Nanobody substitutions against a bacterial acetyltransferase

A tryptophan lies among phenylalanines and leucines in a hydrophobic patch on the target, a ribosomal protein N-acetylase from the Terrabacteria group. The surrounding site includes several acidic side chains and a loop arginine.

Target sequence: MSCVLETIRLQLRSCQIEDVQIVHMLWINDCIRYFLFDNRVISLDEAQSFVEDSLANFEQHGYGIWLVFERGNDSLVGFAGFLPSQQGTPSLIYGIHPDRWGCGYATEAASAVLNYALENLALSKVRADVDEPNVASVRVLEKLRMRRIGDAIVNGHPLIYFERSRSEESINS

Starting nanobody (VHH), 115 residues: QLQLVESGGGLVQAGGSMRLSCAASRNIKHYEVGWHRQAPGKQRELVAKIPLKTPYYADSVKGRFTISRDNTKNTVYLQMNSLKVEDTAVYYCAAYRIFYLQQYWGQGTQVTVSS

Predicted complex (target, then binder):
Amino acid sequence: MSCVLETIRLQLRSCQIEDVQIVHMLWINDCIRYFLFDNRVISLDEAQSFVEDSLANFEQHGYGIWLVFERGNDSLVGFAGFLPSQQGTPSLIYGIHPDRWGCGYATEAASAVLNYALENLALSKVRADVDEPNVASVRVLEKLRMRRIGDAIVNGHPLIYFERSRSEESINS
Amino acid sequence: QLQLVESGGGLVQAGGSMRLSCAASRNIKHYEVGWHRQAPGKQRELVAKIPLKTPYYADSVKGRFTISRDNTKNTVYLQMNSLKVEDTAVYYCAAYRIFYLQQYWGQGTQVTVSS
Repeated sequence: MSCVLETIRLQLRSCQIEDVQIVHMLWINDCIRYFLFDNRVISLDEAQSFVEDSLANFEQHGYGIWLVFERGNDSLVGFAGFLPSQQGTPSLIYGIHPDRWGCGYATEAASAVLNYALENLALSKVRADVDEPNVASVRVLEKLRMRRIGDAIVNGHPLIYFERSRSEESINS
Repeated sequence: QLQLVESGGGLVQAGGSMRLSCAASRNIKHYEVGWHRQAPGKQRELVAKIPLKTPYYADSVKGRFTISRDNTKNTVYLQMNSLKVEDTAVYYCAAYRIFYLQQYWGQGTQVTVSS
């Protein structure tokens, strides 16, 4: 199932099995893998497993991982999307290729998938789990009006949790 | 998303053997996998795990328990030999992958070792 979102400058499309090499190249970039994979260089087979998981998530939940391209030229910008959780609230994830930093693309791409989740999927809320030292991601989440709700250490990694609910009372007041 | 279902528990006499199985709903090849247990009135404790390289065992089970995995069947195993009454607990399968930033748990299976 292909899902496409558009913004002023970006086109986001759900990643497909044919994208495994693109996904792998993006995710082994040293700036992206630093927090995403604890600096480990993943294999092509591991990248394929993530794409397969995303395809299953789109079928089950209507969300997964989108690849992010610049409109008009198909130039890769990064990725954005959601991961399911055992508790049921999906977690926002995103990353921008370092050659495209400083242009507001992280906020633009993450805003598109966030609006899709809250408005089109009508989810009551979404989360984001960010490594505590990842200051750039924290700033993006704040721009997205996500609220810090706690922290924890998971498998030795300090995380900060953010959340945004679909506002139900403010619409009609 | 990843679901884990344990099986193989039950009643066994001290000195006996038992093999626990954990079926995963998706490919677990790239997950750290493990077994934890919780005895009555005690905290859940790690028993054994396979990180990406070398298996780890708690001191209380070294030489008696063996963790293994079959990635073609998406299954994790715990072979428990020379069982002791102290091994009586609910045993939980666990899986972790840094990308997902969460520990996945099964529902648990009861192991009861009688003297």

All structures and outcomes here are a model's predictions, plausible but untested by experiment. Numbering runs sequentially along each chain, without an antibody scheme. Each step alters the parent, the best design so far, and is compared with it.

Step 1 changes F to M at position 99, in the binder's CDR3 loop. The phenylalanine sits in the hydrophobic patch, against target W27, L36, F37, F50, L83 and I93. The substitution is predicted to be beneficial and is carried forward. Methionine reaches nearly the same residues, and binder R97 gains a salt bridge to target D53. A flexible nonpolar chain may fit the patch more comfortably than a rigid ring.

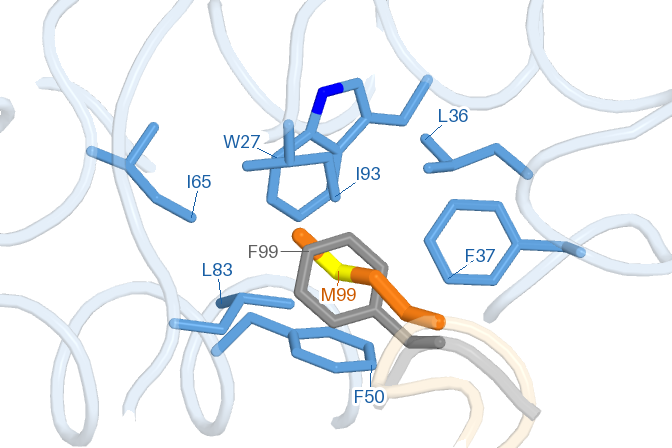
F to M at position 99, with the old side chain gray, the new one orange, and target residues including W27, F37 and F50 blue. Dashes in these pictures mark polar contacts in a single prediction; the discussion ignores those that don't recur across predictions.

Step 2 changes L to K at position 101 in CDR3, where leucine rests on target D129 and L159. This variant is superior by the score and becomes the parent. Lysine still lies along D129, but adds salt bridges to target D38 and D131 and a hydrogen bond to the backbone of F35. Its positive charge probably suits this acidic corner. Elsewhere, binder E32 pairs with target R40, and binder Y96 hydrogen-bonds to D38.

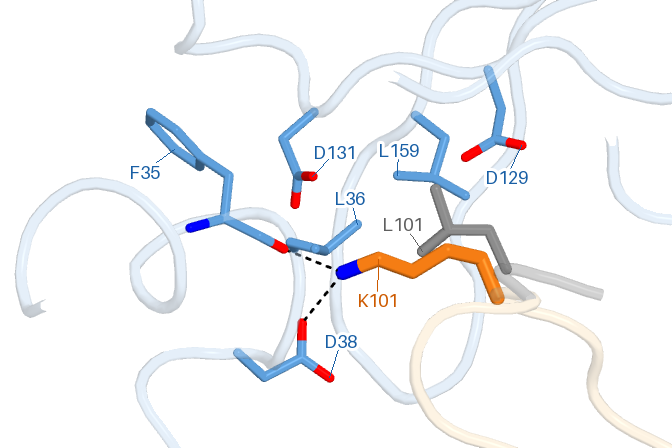
L to K at position 101, with target F35, D38, D129 and D131.

Step 3 changes Q to E at position 102 in CDR3. Glutamine hydrogen-bonds to the backbone of target P84 and touches S85. The substitution is predicted to be neutral, so the parent stays. Glutamate bonds to the backbone of target Q86 instead, apparently an even trade within one loop.

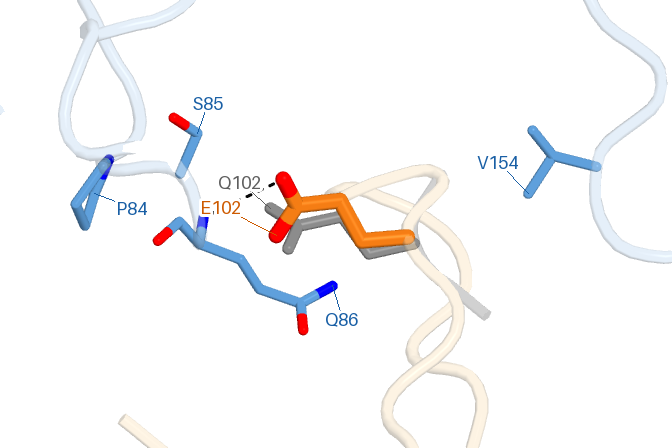
Q to E at position 102, with target P84, S85 and Q86.

Step 4 combines two CDR3 substitutions, Y to D at position 96 and Y to S at position 100. Binder Y96 bonds to target D38 and lies against V154 and N155, while binder Y100 covers target F50 and L83 and hydrogen-bonds to D53. The pair is far inferior by the score and is dropped. Aspartate bonds to N155, and serine only grazes the target. Lost aromatic packing is a likely cause, though the cost cannot be divided between the positions.

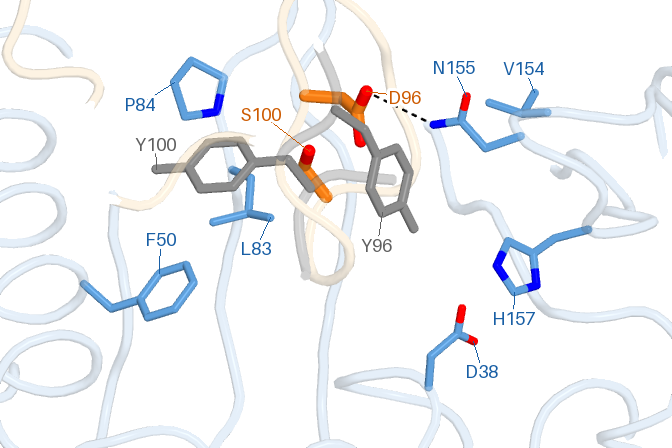
Y to D at position 96 and Y to S at position 100, with target D38, F50, L83 and N155.

Step 5 changes K to G at position 29 in CDR1 and R to K at position 97 in CDR3. The original lysine pairs with target D45, and the arginine contacts target S49, F50 and D53. The variant is level with the parent by the score and is not kept. Glycine makes no lasting contact, while the new lysine retains the D53 salt bridge. The lost contacts may be dispensable, or offset by new ones from binder Y100 to target N57 and P84.

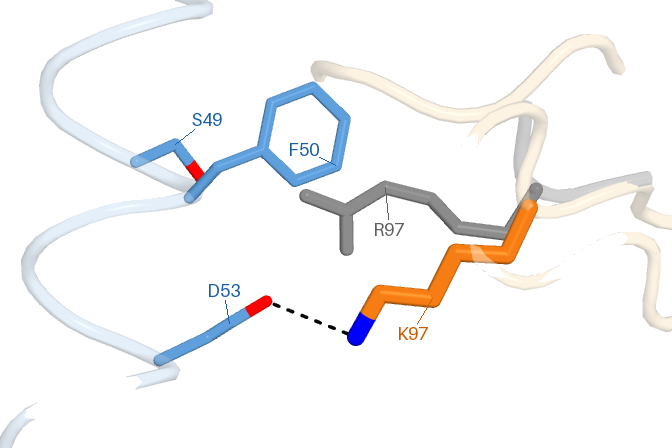
R to K at position 97, with target S49, F50 and D53.

Step 6 changes Y to H at position 104, where the end of CDR3 leans on target Q86. The predicted effect is neutral, and tyrosine stays. Histidine preserves the packing and adds a hydrogen bond to Q86, suggesting that either ring serves.

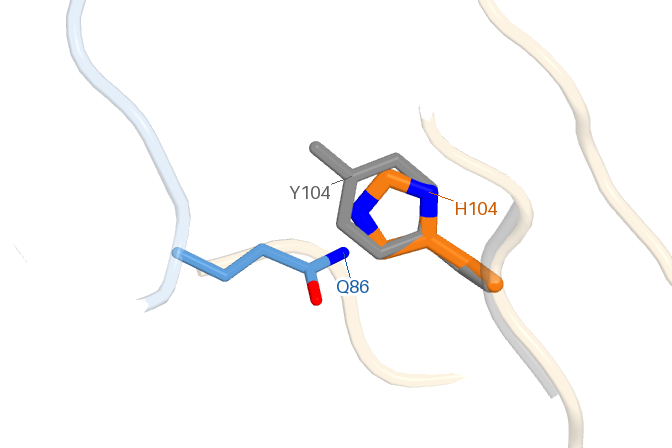
Y to H at position 104, with target Q86.

Step 7 changes Q to H at position 102, replacing the glutamine that contacts target P84 and S85. The score finds little difference, and the parent stands. Histidine packs against target Q86 and hydrogen-bonds to it, so this loop seems to accept several polar partners.

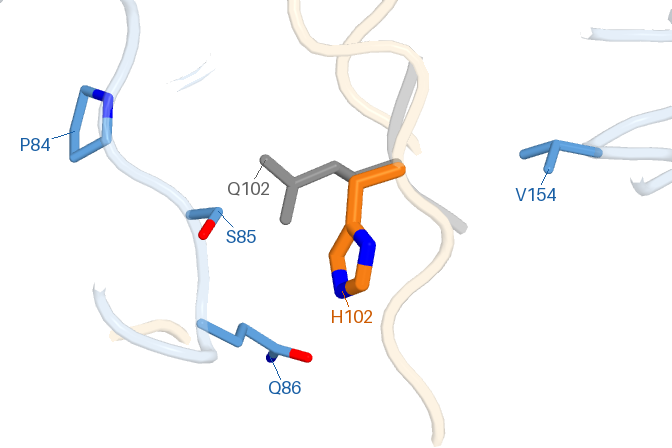
Q to H at position 102, with target P84, S85 and Q86.

Step 8 changes M to V at position 99 and Y to K at position 104. In the current parent, methionine touches target W27, L36, F37, F50 and L83, and tyrosine touches target Q86. The combination is predicted to be deleterious and is discarded. Lysine still meets Q86, but valine falls short of W27 and L83. An underfilled patch is a plausible cause, although neither substitution is tested alone.

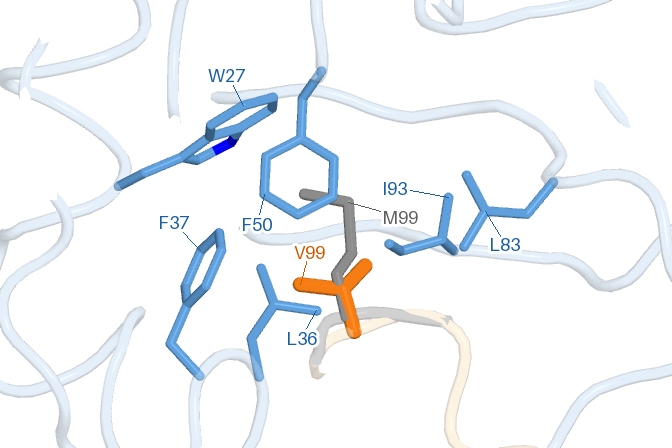
M to V at position 99, with target W27, L36, F37, F50 and L83.

Step 9 changes E to W at position 32 in CDR1, where glutamate forms a salt bridge with target R40. The result is inferior by the score, so glutamate remains. Tryptophan finds no stable partner, and binder L52 and I98 also lose touch with R40. The charge pair may help hold that arginine against the binder.

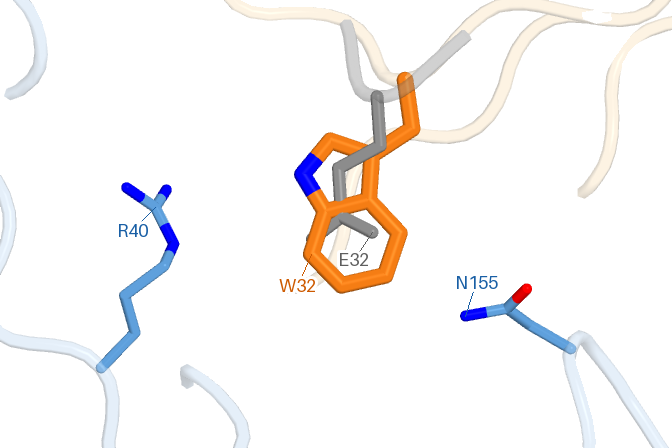
E to W at position 32, with target R40 and N155.

Step 10 changes Y to K at position 100 and Q to V at position 102. The tyrosine engages target F50, L83 and D53, and the glutamine target P84 and S85. Together the substitutions are predicted to be strongly deleterious, and neither is kept. Both new side chains merely brush the target. The earlier tolerance at position 102 points toward the lost tyrosine, but valine, unable to hydrogen-bond through its side chain, may contribute.

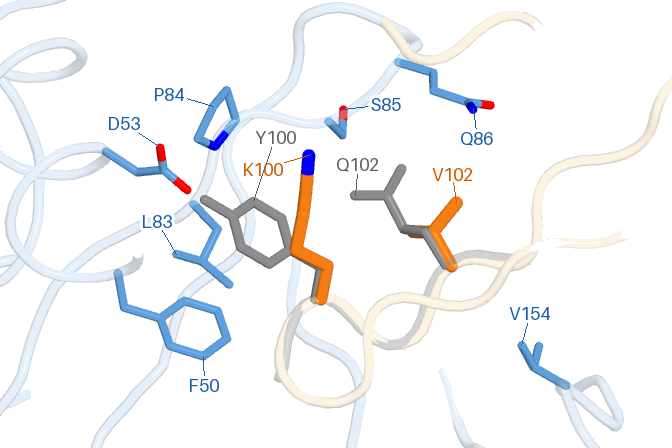
Y to K at position 100 and Q to V at position 102, with target F50, D53, L83 and P84.

Step 11 changes K to V at position 101, where lysine contacts target F35, D38, D129 and D131. This design is inferior by the score and is set aside. Valine touches only target L159. As with leucine, a nonpolar side chain leaves the aspartates without this positive partner, which likely explains the decline.

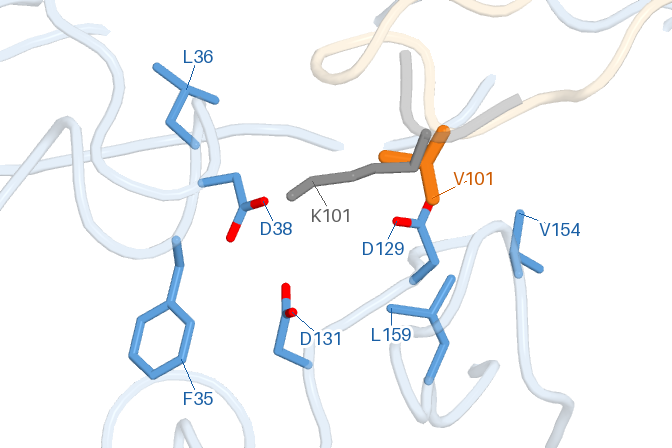
K to V at position 101, with target D38, D129, D131 and L159.

Step 12 changes Y to F at position 96 and Y to L at position 100. Besides packing, these tyrosines hydrogen-bond to target D38 and D53, respectively. The variant is far inferior by the score, and both tyrosines stay. Phenylalanine still lies on target V154 and N155, while leucine keeps target L83 but misses F50. Both hydrogen bonds are gone, so either position could contribute.

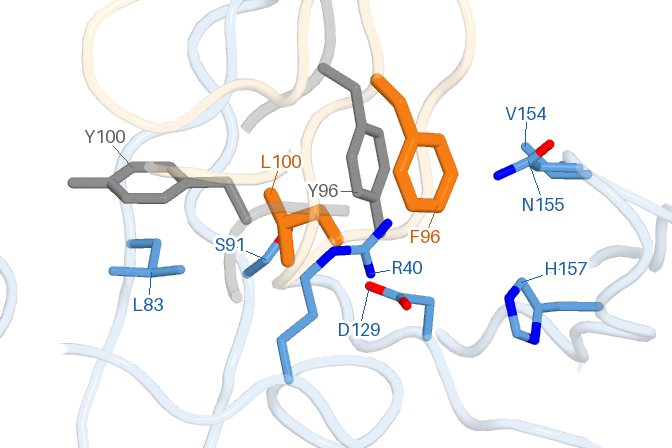
Y to F at position 96 and Y to L at position 100, with target L83, S91, V154 and N155.

Step 13 changes Y to F at position 100 alone, where the ring meets target F50 and L83 and the hydroxyl meets D53. The substitution is predicted to be deleterious and is not retained. Phenylalanine preserves the packing but cannot bond to D53, which suggests that the hydroxyl itself matters.

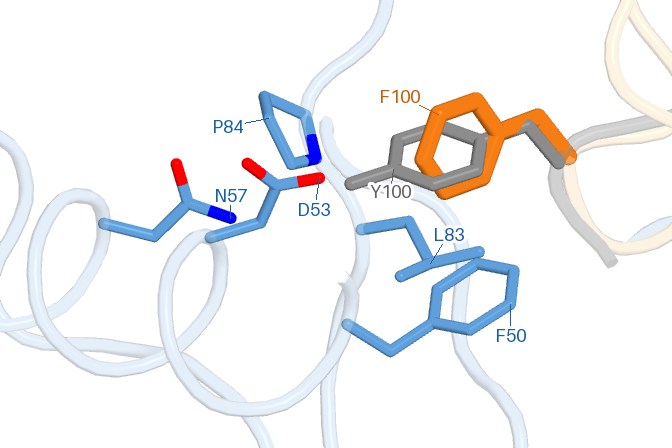
Y to F at position 100, with target F50, D53 and L83.

Step 14 changes Y to M at position 100, again replacing the partner of target F50, L83 and D53. By the score it is far inferior, leaving the parent in place. Methionine touches target L83, S85 and S91, losing both F50 and D53. The side chain that suits position 99 apparently cannot stand in for a ring next door.

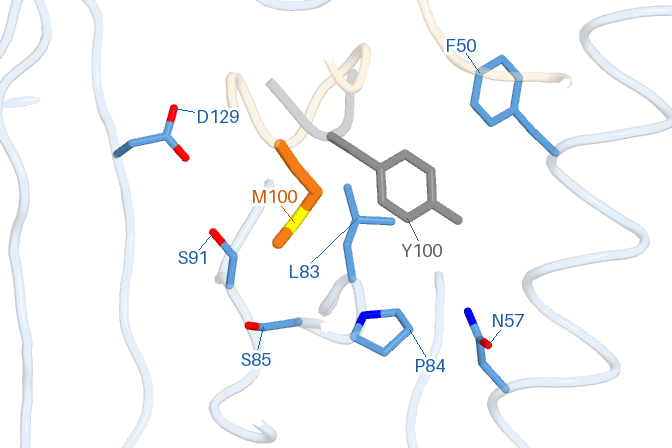
Y to M at position 100, with target F50, L83, S85 and S91.

Step 15 changes Y to L at position 100, starting from the same tyrosine contacts. It is predicted to be strongly deleterious and is dropped. Leucine holds only target L83, and the binder's CDR1 loses its contacts with target D45. This substitution could by itself account for step 12. Phenylalanine's smaller penalty suggests that aromatic packing on target F50 is valuable.

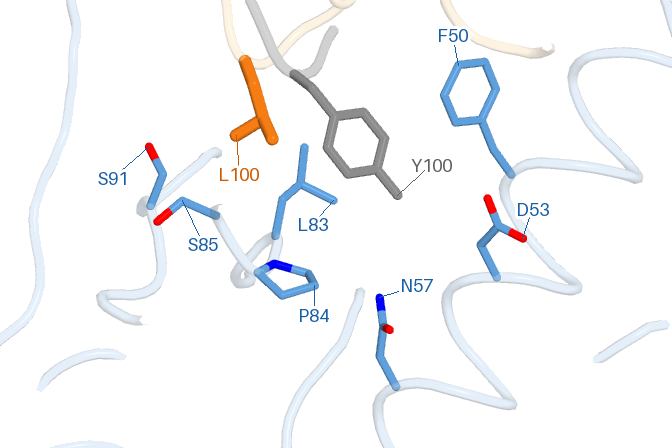
Y to L at position 100, with target F50, D53 and L83.

Step 16 changes H to F at position 30 in CDR1 and P to Y at position 51 in CDR2. Histidine hydrogen-bonds to target D45 and rests on D45 and E46, while proline scarcely reaches target R40. The pair is superior by the score and becomes the parent. Phenylalanine spreads over target D45, E46 and S49, and tyrosine lies against R40 and hydrogen-bonds to E46. Broader coverage probably outweighs the lost polar contacts to D45, including the salt bridge from binder K29, but neither substitution can be credited alone.

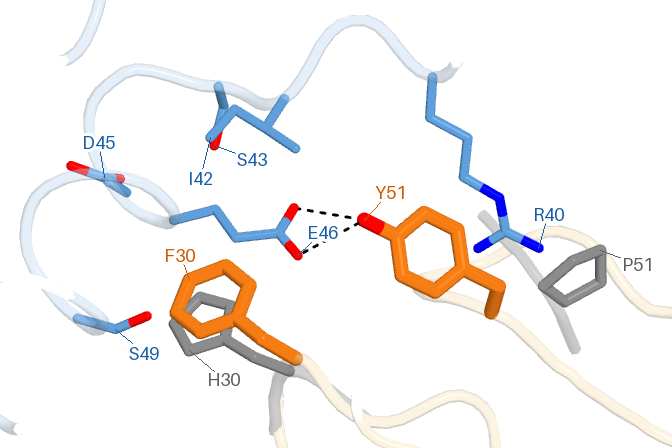
H to F at position 30 and P to Y at position 51, with target R40, D45, E46 and S49.

Step 17 changes Q to E at position 103 in CDR3. This residue bonds through its own backbone to target Q86, and also bonds to the backbone of target N155. The change is predicted to be neutral and is not adopted. Glutamate keeps both bonds, which may be why its charge matters little.

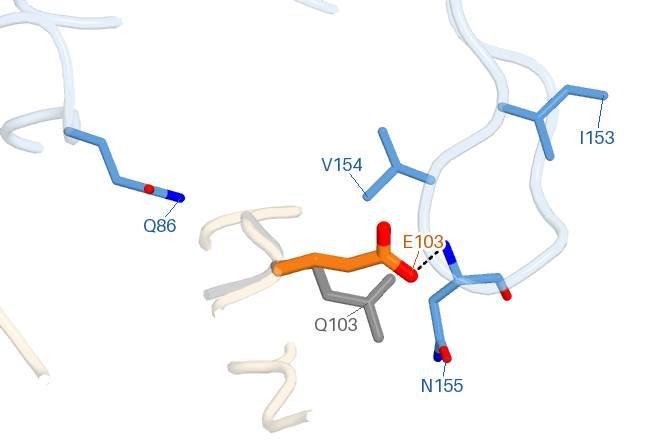
Q to E at position 103, with target Q86, V154 and N155.

Step 18 changes K to T at position 53 in CDR2 and Q to E at position 102. The lysine has no consistent target contact, and the glutamine now bonds to the backbones of target P84 and Q86. The variant is comparable by the score, and the parent stays. Threonine also remains off the interface, and glutamate keeps the Q86 bond, so the interface probably changes little.

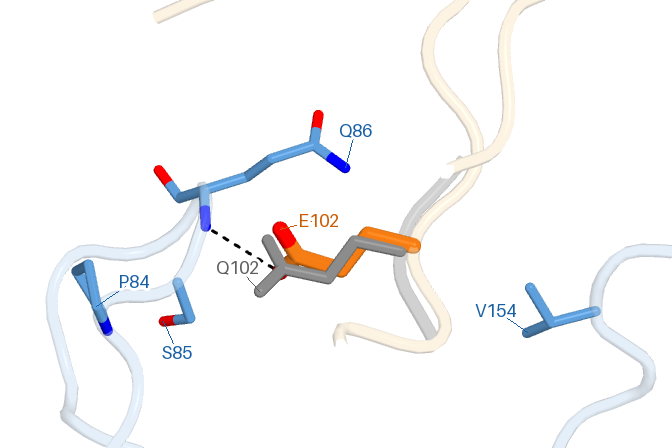
Q to E at position 102, with target P84, S85 and Q86.

The best design overall comes from step 16 and is far superior to the start by the score, with a confidently predicted interface. It carries H to F at position 30, P to Y at position 51, F to M at position 99 and L to K at position 101.

Final sequence: QLQLVESGGGLVQAGGSMRLSCAASRNIKFYEVGWHRQAPGKQRELVAKIYLKTPYYADSVKGRFTISRDNTKNTVYLQMNSLKVEDTAVYYCAAYRIMYKQQYWGQGTQVTVSS

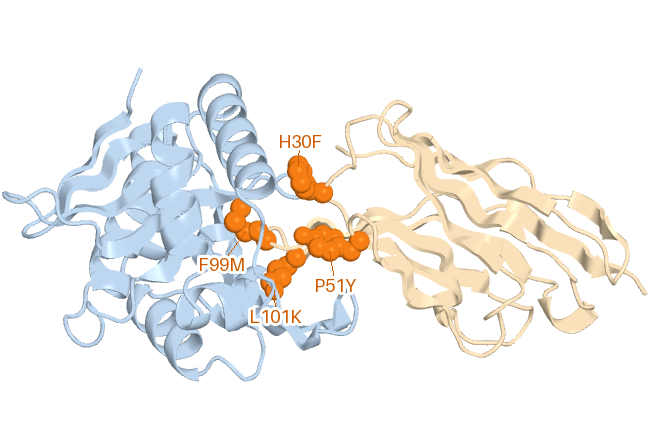
The whole final complex, with the target pale blue, the binder pale orange, and side chains that differ from the start as orange spheres.

The predictions favor an interface built around binder positions 99 to 101: a long, flexible nonpolar side chain at 99 for the patch around target W27, tyrosine at 100 to cover target F50 and bond to D53, and lysine at 101 for target D38 and D131. Around that core they favor glutamate at binder position 32, opposite target R40, and phenylalanine at 30 together with tyrosine at 51. Binder Y96 is reasonable to keep, though it is never changed alone, while positions 102 to 104 tolerate the single polar substitutions tried. The predictions argue against replacing the tyrosine at 100, especially with a nonaromatic residue, against a nonpolar residue at 101 or tryptophan at 32, and probably against a short side chain at 99.